The target is a protein from an unclassified Synechococcus that carries the plastid lipid-associated protein/fibrillin conserved domain; the sequence may cover just one domain.

Target sequence: MNQTEQLIELLRKNPKSNLIASLIQEVESCSQVNLDSDADLLKGVWELRWSSSTQPWLKQASWLENIQVLDPQQKKGMNLLRVNGPIGSLAMIAVEAELSVNRDNKVGVQFKKGGWIGPSTNNGWRPKLMKSINQSFPAWLDITAINKTLRICRGNAGTCFALIKRQDLAVTDWIPASPQNVAE

The site spans a helical patch at P56–L58, several strands, and loops that include W63, W116 and the stretch around F137. The binder is a 91-residue minibinder, for which modelling initially finds no convincing placement on the target.

Starting binder: NDLARDFLSFLLRILRLIKREERRERDDDDDDDDDFDDDDDDDDDFDEDDMREIKDFMKSFFFDNFDLPLSGDLDDFLDDFVDELFRRKRR

This is the structural model for those sequences.
């Protein structure tokens, strides 16, 4: 099992392992990210499994899912903090963003709306309360390793985030496939 | 809107439980003081301390997910957002 496969298994099964930080550094040192050719790997529903930050909502917990939904083709992203109950996701705090993928392997993020999304009703409809954000500061994620399962990135100040792509969740559950009638 | 209020109240209870559980794991001591409030289920209304905790949580969620320093623009947005949420209840 190579180091990337070892890291993925730890992130899935034992995200509190002390080995994760060193495996991340080794995977990053061997990684060659090229978002010009690999931007399709960004598309997906990603779950945060580990961070170098000590904040409790950035740690893995069974009650709390930290989710990033990315659709670079539509230039859209959504961060979700989902509270899980015994019978499924109850509700979530959401941030909608516009994404820009650039040549230096950064994904620029412009926040557009924030709020929450309630639990699903009968036909899959969810109540939402979203308000526009007027953001004037730069935000980005530096993509330091990526494949079809794993993403490692670093934020504005270098904090590390390790994420696993959720195969059981679809981007279109959160970002509808809309006609693109904006200037592309 | 009542759904959003119920969610925020439930989220506050979960956040307090997570923080208390994390403290126990880290310290491994018998901290059996009575700071755990025995009337948590009776406080369904949002008081000033609850509002502050919700605002602090939302600020930290935004900042920490993107490794951002504290920003006046984002702080103002979150203050406006939380205030707008509860303003409709006052009418």
């Amino acid at each position: 099992m190579n180091q990337t496969e070892q890291l993925i298994e730890l992130l899935r099964k034992n995200p509190k392992s002390n080995l994760i930080a060193s495996l991340i550094q080794e995977v990053e040192s061997c990684s060659q990210v090229n978002l010009d050719s690999d931007a399709d790997l960004l598309k997906g529903v990603w779950e945060l499994r580990w961070s170098s930050s000590t904040q409790p909502w950035l740690k893995q917990a069974s009650w709390l899912e930290n989710i990033q939904v990315l659709d670079p083709q539509q230039k859209k992203g959504m961060n979700l903090l989902r509270v899980n109950g015994p019978i499924g996701s109850l509700a979530m705090i959401a941030v909608e963003a516009e994404l820009s993928v650039n040549r230096d392997n950064k994904v620029g993020v412009q926040f557009k709306k924030g709020g929450w999304i309630g639990p699903s009703t009968n036909n899959g409809w969810r109540p939402k309360l979203m308000k526009s954000i007027n953001q004037s500061f730069p935000a980005w994620l530096d993509i330091t390793a990526i494949n079809k399962t794993l993403r490692i990135c670093r934020g504005n100040a270098g904090t590390c985030f390790a994420l696993i792509k959720r195969q059981d969740l679809a981007v279109t559950d959160w970002i509808p496939a809309s006609p693109q009638n904006v200037a592309e | 809107n009542d759904l959003a209020r119920d969610f925020l109240s439930f989220l506050l209870r979960i956040l307090r439980l997570i923080k208390r559980e994390e403290r126990r794991e880290r310290d491994d001591d018998d901290d059996d003081d009575d700071d755990f409030d025995d009337d948590d289920d009776d406080d369904d209304d949002f008081d000033e301390d609850d509002m502050r905790e919700i605002k602090d949580f939302m600020k930290s969620f935004f900042f920490d997910n993107f490794d951002l320093p504290l920003s006046g623009d984002l702080d103002d947005f979150l203050d406006d957002f939380v205030d707008e949420l509860f303003r409709r209840k006052r009418r």

Every structure here, and every gain, loss or tie, is a computational estimate rather than a measurement.

## Variant 1

S60→G + F77→D scores above the starting design and becomes the running best. The binder now settles into a definite position. In helix 2, the backbone of G60 hydrogen-bonds to target W57, while D77 in helix 3 only grazes target N134. Removing the serine side chain may allow a closer approach, but neither swap is tested alone.

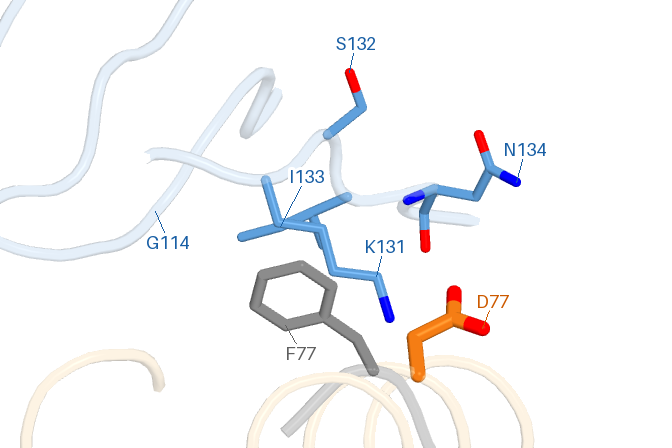
F77→D near target K131, I133 and N134, with the old side chain gray, the new one orange and target residues blue. Throughout, dashed lines are the polar contacts of just the one model drawn; the discussion ignores those that don't recur across predictions.

## Variant 2

With F10→L + L85→E, predicted affinity decreases, and the pair is dropped. F10 in helix 1 had rested on target V83, and L85 in helix 3 on target L129. Shrinking one hydrophobic side chain and charging the other leaves no reliable placement.

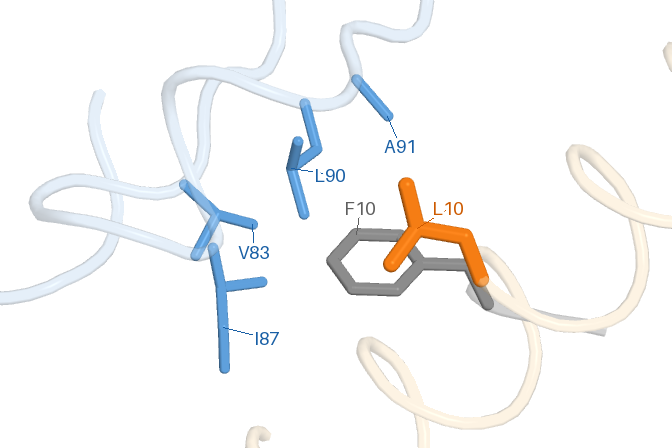
F10→L beside target V83, L90 and A91.

## Variant 3

I18→A + L78→Y is predicted to be damaging and is not kept. Again the binding geometry becomes uncertain. Alanine probably cannot replace the packing of I18, in helix 1, against target P56 and W63. L78 had no consistent target contact, though tyrosine could disturb helix 3.

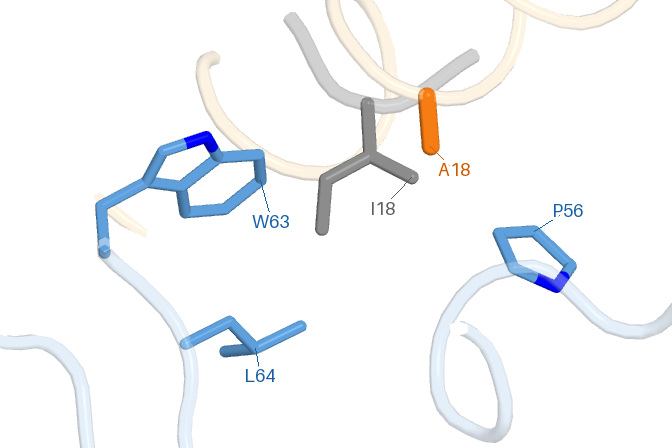
I18→A beside target P56, W63 and L64.

## Variant 4

L17→R + I18→F scores above the running best and replaces it. F18 retains target P56 and W63 and adds W57 and L64, plausibly because a broad ring suits this tryptophan-rich patch. R17 lies against target W63, where leucine made no lasting contact; arginine's long, flat-ended side chain often pairs well with aromatic rings.

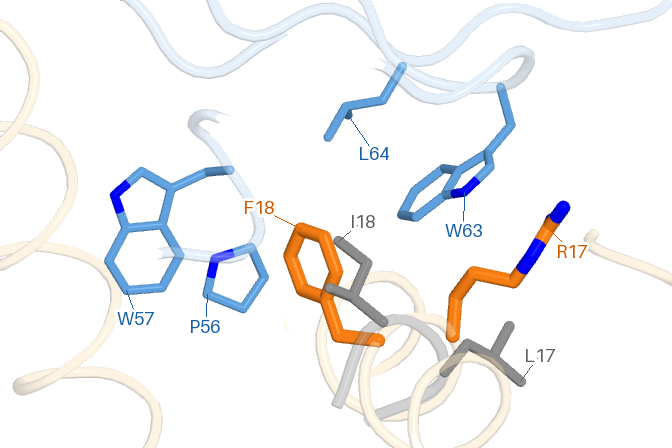
L17→R + I18→F among target P56, W57, W63 and L64.

## Variant 5

Predicted affinity decreases for L3→I + F10→S, so both are discarded. Position 3 in helix 1 stays on target W116, trading L129 for P127. Serine gives up everything F10 covered: target V83, A91, M92, I93 and W116. That hydrophobic loss is the likelier cause.

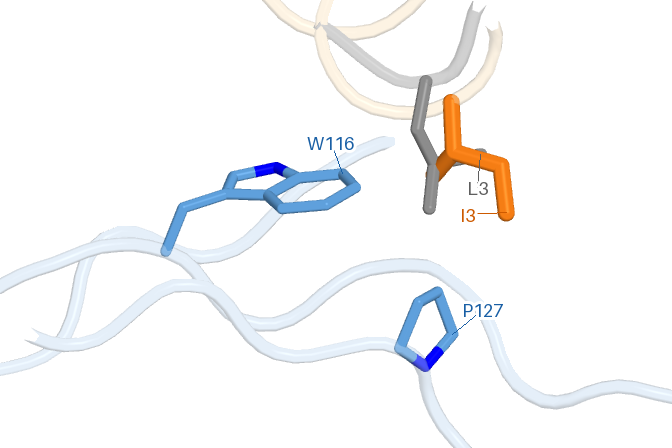
L3→I near target W116 and P127, with the old binder overlaid on the new pose.

## Variant 6

E21→R + N65→S scores below the running best and is set aside. In helix 1, R21 loses glutamate's light contact with target W63. In helix 2, N65 had hydrogen-bonded to target N66; the shorter serine apparently cannot reach it and merely brushes target Q68, N79 and F161.

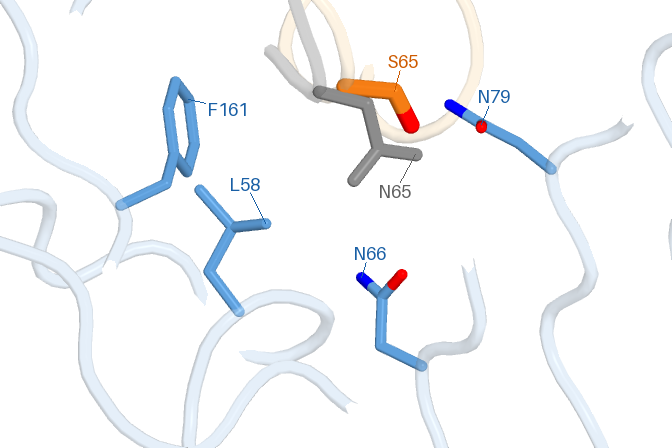
N65→S near target N66, N79 and F161.

## Variant 7

F81→H is predicted to be tolerated, with about the same score, so phenylalanine stays. In helix 3, histidine preserves the ring's packing on target G114, K131 and I133 and adds hydrogen bonds to the backbone of G114 and S132. Their benefit may be offset by the cost of stripping water from polar groups, or by contacts lost elsewhere.

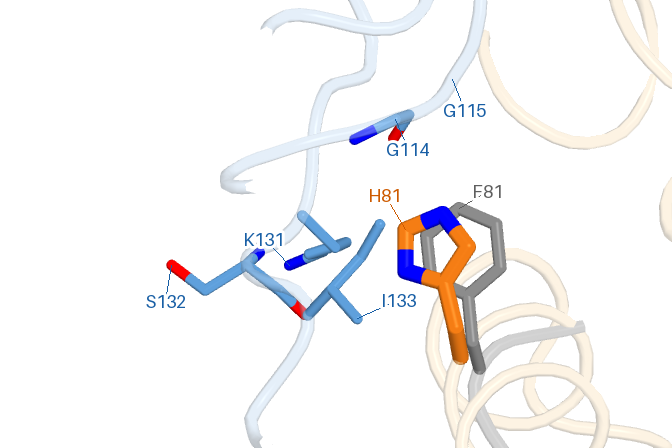
F81→H against target G114, K131, S132 and I133.

## Variant 8

L3→M + F66→I lowers predicted affinity and is not carried forward. M3 keeps target W116 but exchanges L129 for P119. In helix 2, I66 still touches target V109 and F111 and gains A139, but loses N79 and L141, suggesting that it fills this pocket less well than a ring.

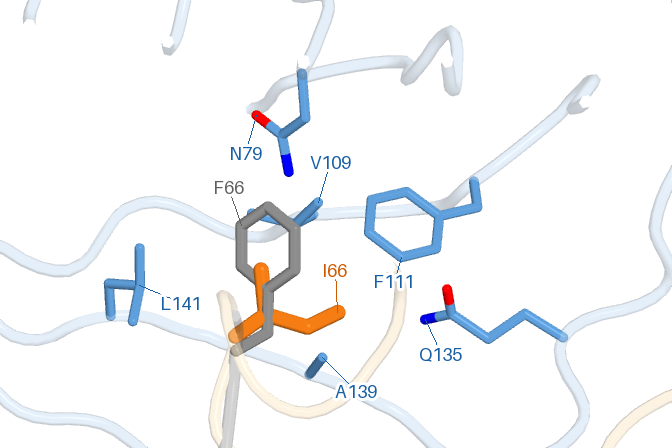
F66→I among target N79, V109, F111, A139 and L141.

## Variant 9

F7→A + D77→L is predicted to be advantageous, giving a new running best. In helix 1, A7 keeps target W116 but gives up I93 and G115, while L77 only skims target I133, N134 and Q135. These contacts do not explain the gain. Helix 3 may sit better, since binder L85 gains target G115 and M130, and binder F86 gains L129.

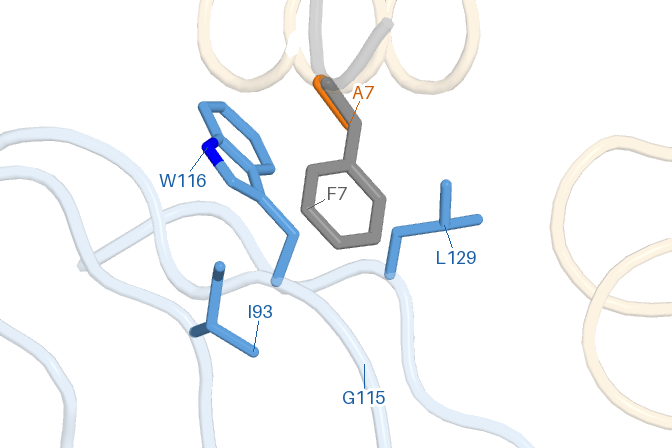
F7→A beside target I93, G115 and W116.

## Variant 10

D67→N + F81→N scores below the running best, which stands. Binder D67, in the loop after helix 2, had hydrogen-bonded to the backbone of target A157, G158 and T159 and to the T159 side chain. Asparagine keeps only the last, perhaps because a run of backbone NH groups favors a carboxylate. N81, lacking the ring that phenylalanine and histidine share, also loses target G114 and K131.

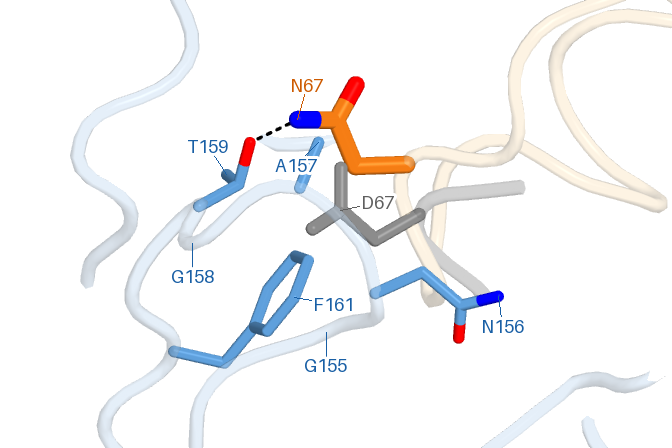
D67→N at target G155–T159 and F161.

## Variant 11

Predicted affinity decreases sharply with D64→K + L68→K, and the pair is rejected. D64 in helix 2 had hydrogen-bonded to target W57, and loop residue L68 had packed against target F111 and A139. Lysine can neither accept that bond nor readily bury its charge, which may explain why no dependable complex emerges.

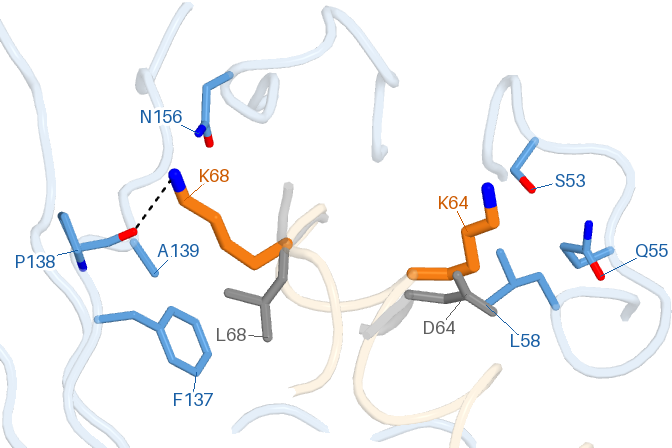
D64→K + L68→K near target Q55, L58, F137 and A139.

## Variant 12

L11→F + F66→L scores far below the running best and is dropped. L11 in helix 1 had contacted target I93, and binder F66 target N79, V109 and F111; now the binder has no clear placement. A ring might crowd position 11, while leucine, like isoleucine earlier, may underfill position 66.

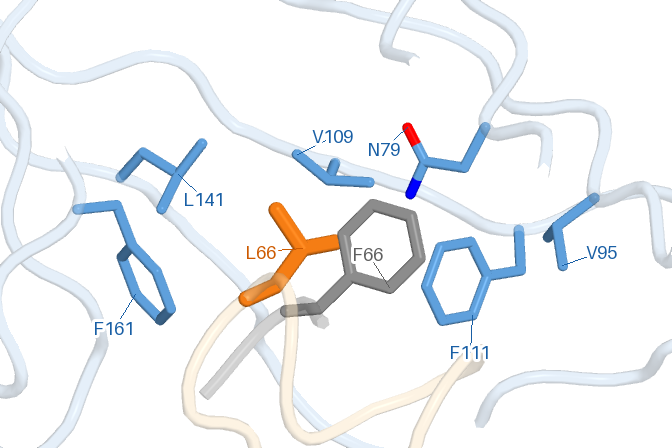
F66→L among target N79, V95, V109 and F111.

## Variant 13

For L74→I alone, predicted affinity increases, and the running best takes on the swap. Both side chains pack from helix 3 onto target F137. Elsewhere, binder F61 gains target W57 and loses V95, and binder E21 loses a hydrogen bond to target W63. The contacts offer no clear reason for the improvement.

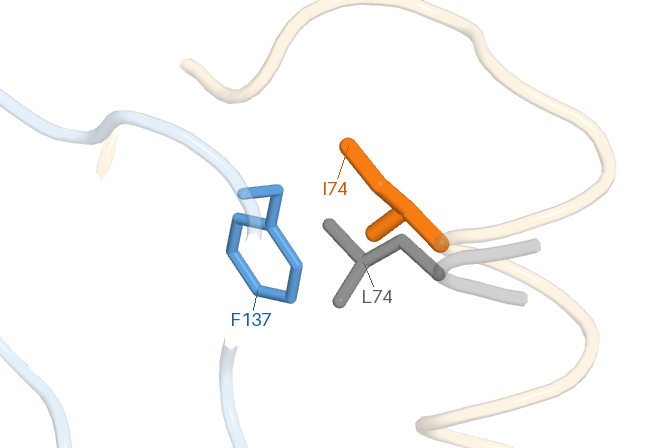
L74→I against target F137.

## Variant 14

F61→M + D64→I is predicted to be severely damaging and is discarded. The model no longer places the binder with any certainty. Flexible methionine replaces a helix 2 ring that touched target W57, L81 and I93. Isoleucine, like lysine before it, cannot accept the hydrogen bond that binder D64 receives from target W57.

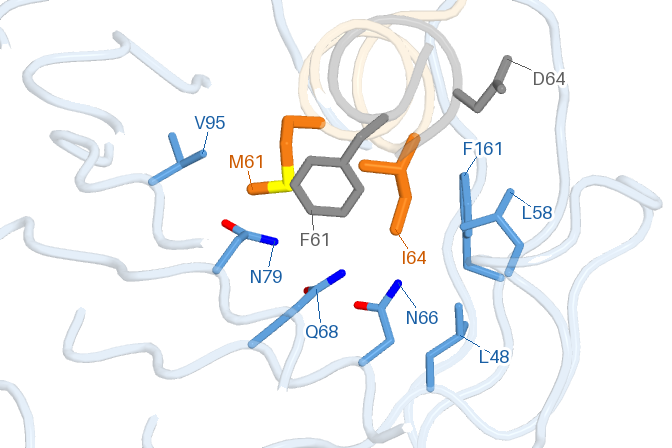
F61→M + D64→I near target L58, N66, N79 and V95, with the variant overlaid on the earlier design's pose.

## Variant 15

R17→V + F18→Y scores far below the running best and is not adopted. Both positions keep the same target partners, so contacts alone do not account for the drop. Valine forms helices poorly, and tyrosine's hydroxyl may be awkward to bury beside target W57 and W63.

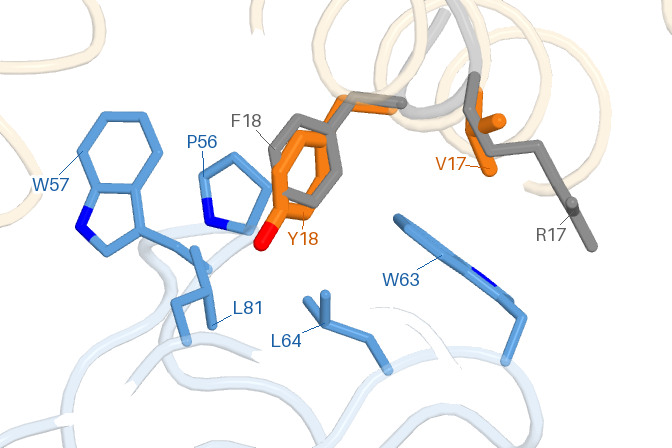
R17→V + F18→Y among target P56, W57, W63 and L64.

## Variant 16

D73→E + L77→F is predicted to be advantageous and becomes the running best. In helix 3, D73 had no persistent contact, whereas the longer glutamate reaches target N134–S136 and hydrogen-bonds to the backbone and side chain of S136. Position 77 shifts from target F137 to G114 and K131–I133, partly taking over from binder F81. This restores the phenylalanine removed in variant 1, so its value may depend on the surrounding swaps.

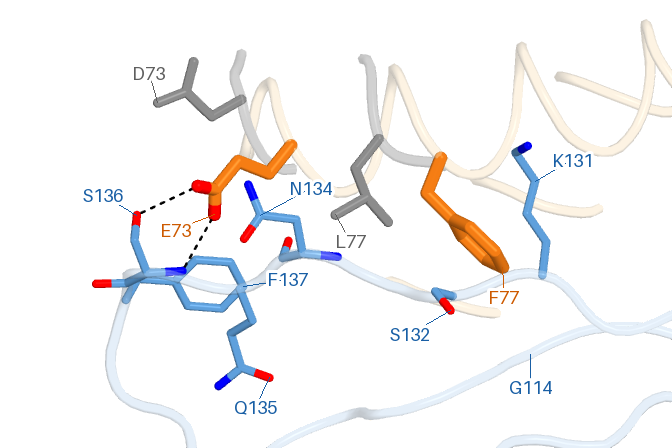
D73→E + L77→F along target K131, S132 and N134–F137, with the old binder overlaid on the new pose.

## What the target favors

Variant 16 is the best design overall, scoring far above the start with a confidently predicted interface. Its net changes are F7→A + L17→R + I18→F + S60→G + D73→E + L74→I.

Final binder: NDLARDALSFLLRILRRFKREERRERDDDDDDDDDFDDDDDDDDDFDEDDMREIKDFMKGFFFDNFDLPLSGEIDDFLDDFVDELFRRKRR

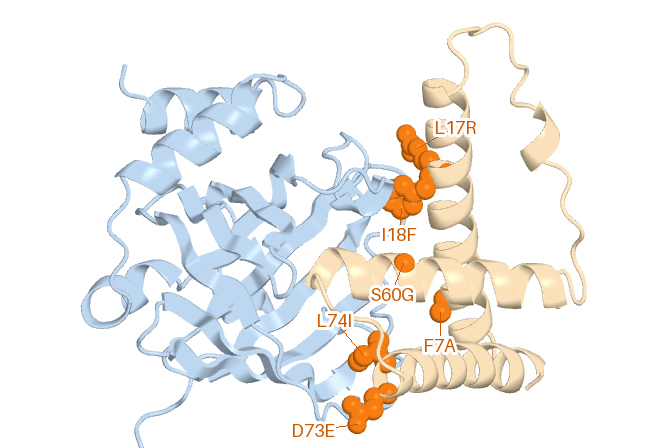
The final complex, with the target pale blue, the binder pale orange and side chains that differ from the start as orange spheres.

The predictions favor broad aromatic coverage of the target's hydrophobic patches: binder F10 on target V83 and W116, binder F18 on target P56, W57 and W63, binder F61 on target W57 and L81, and binder F66 on target V95 and F111. Binder positions 77 and 81 carry rings along the target's K131 region, with histidine tolerated at 81. Isoleucine at binder position 74 outscores leucine against target F137, and position 7 can be small.

Polar residues appear most useful where they have specific partners: binder D64 with target W57, binder N65 with target N66, binder D67 with the target's A157–T159 backbone, and binder E73 with target S136. Binder R17 lies against target W63.

The predictions discourage removing the rings at binder positions 10, 18, 61, 66 and 81, replacing D64 or D67, charging L68 or L85, and combining V17 with Y18. Most of these lessons come from paired swaps, so each residue's individual share remains an inference.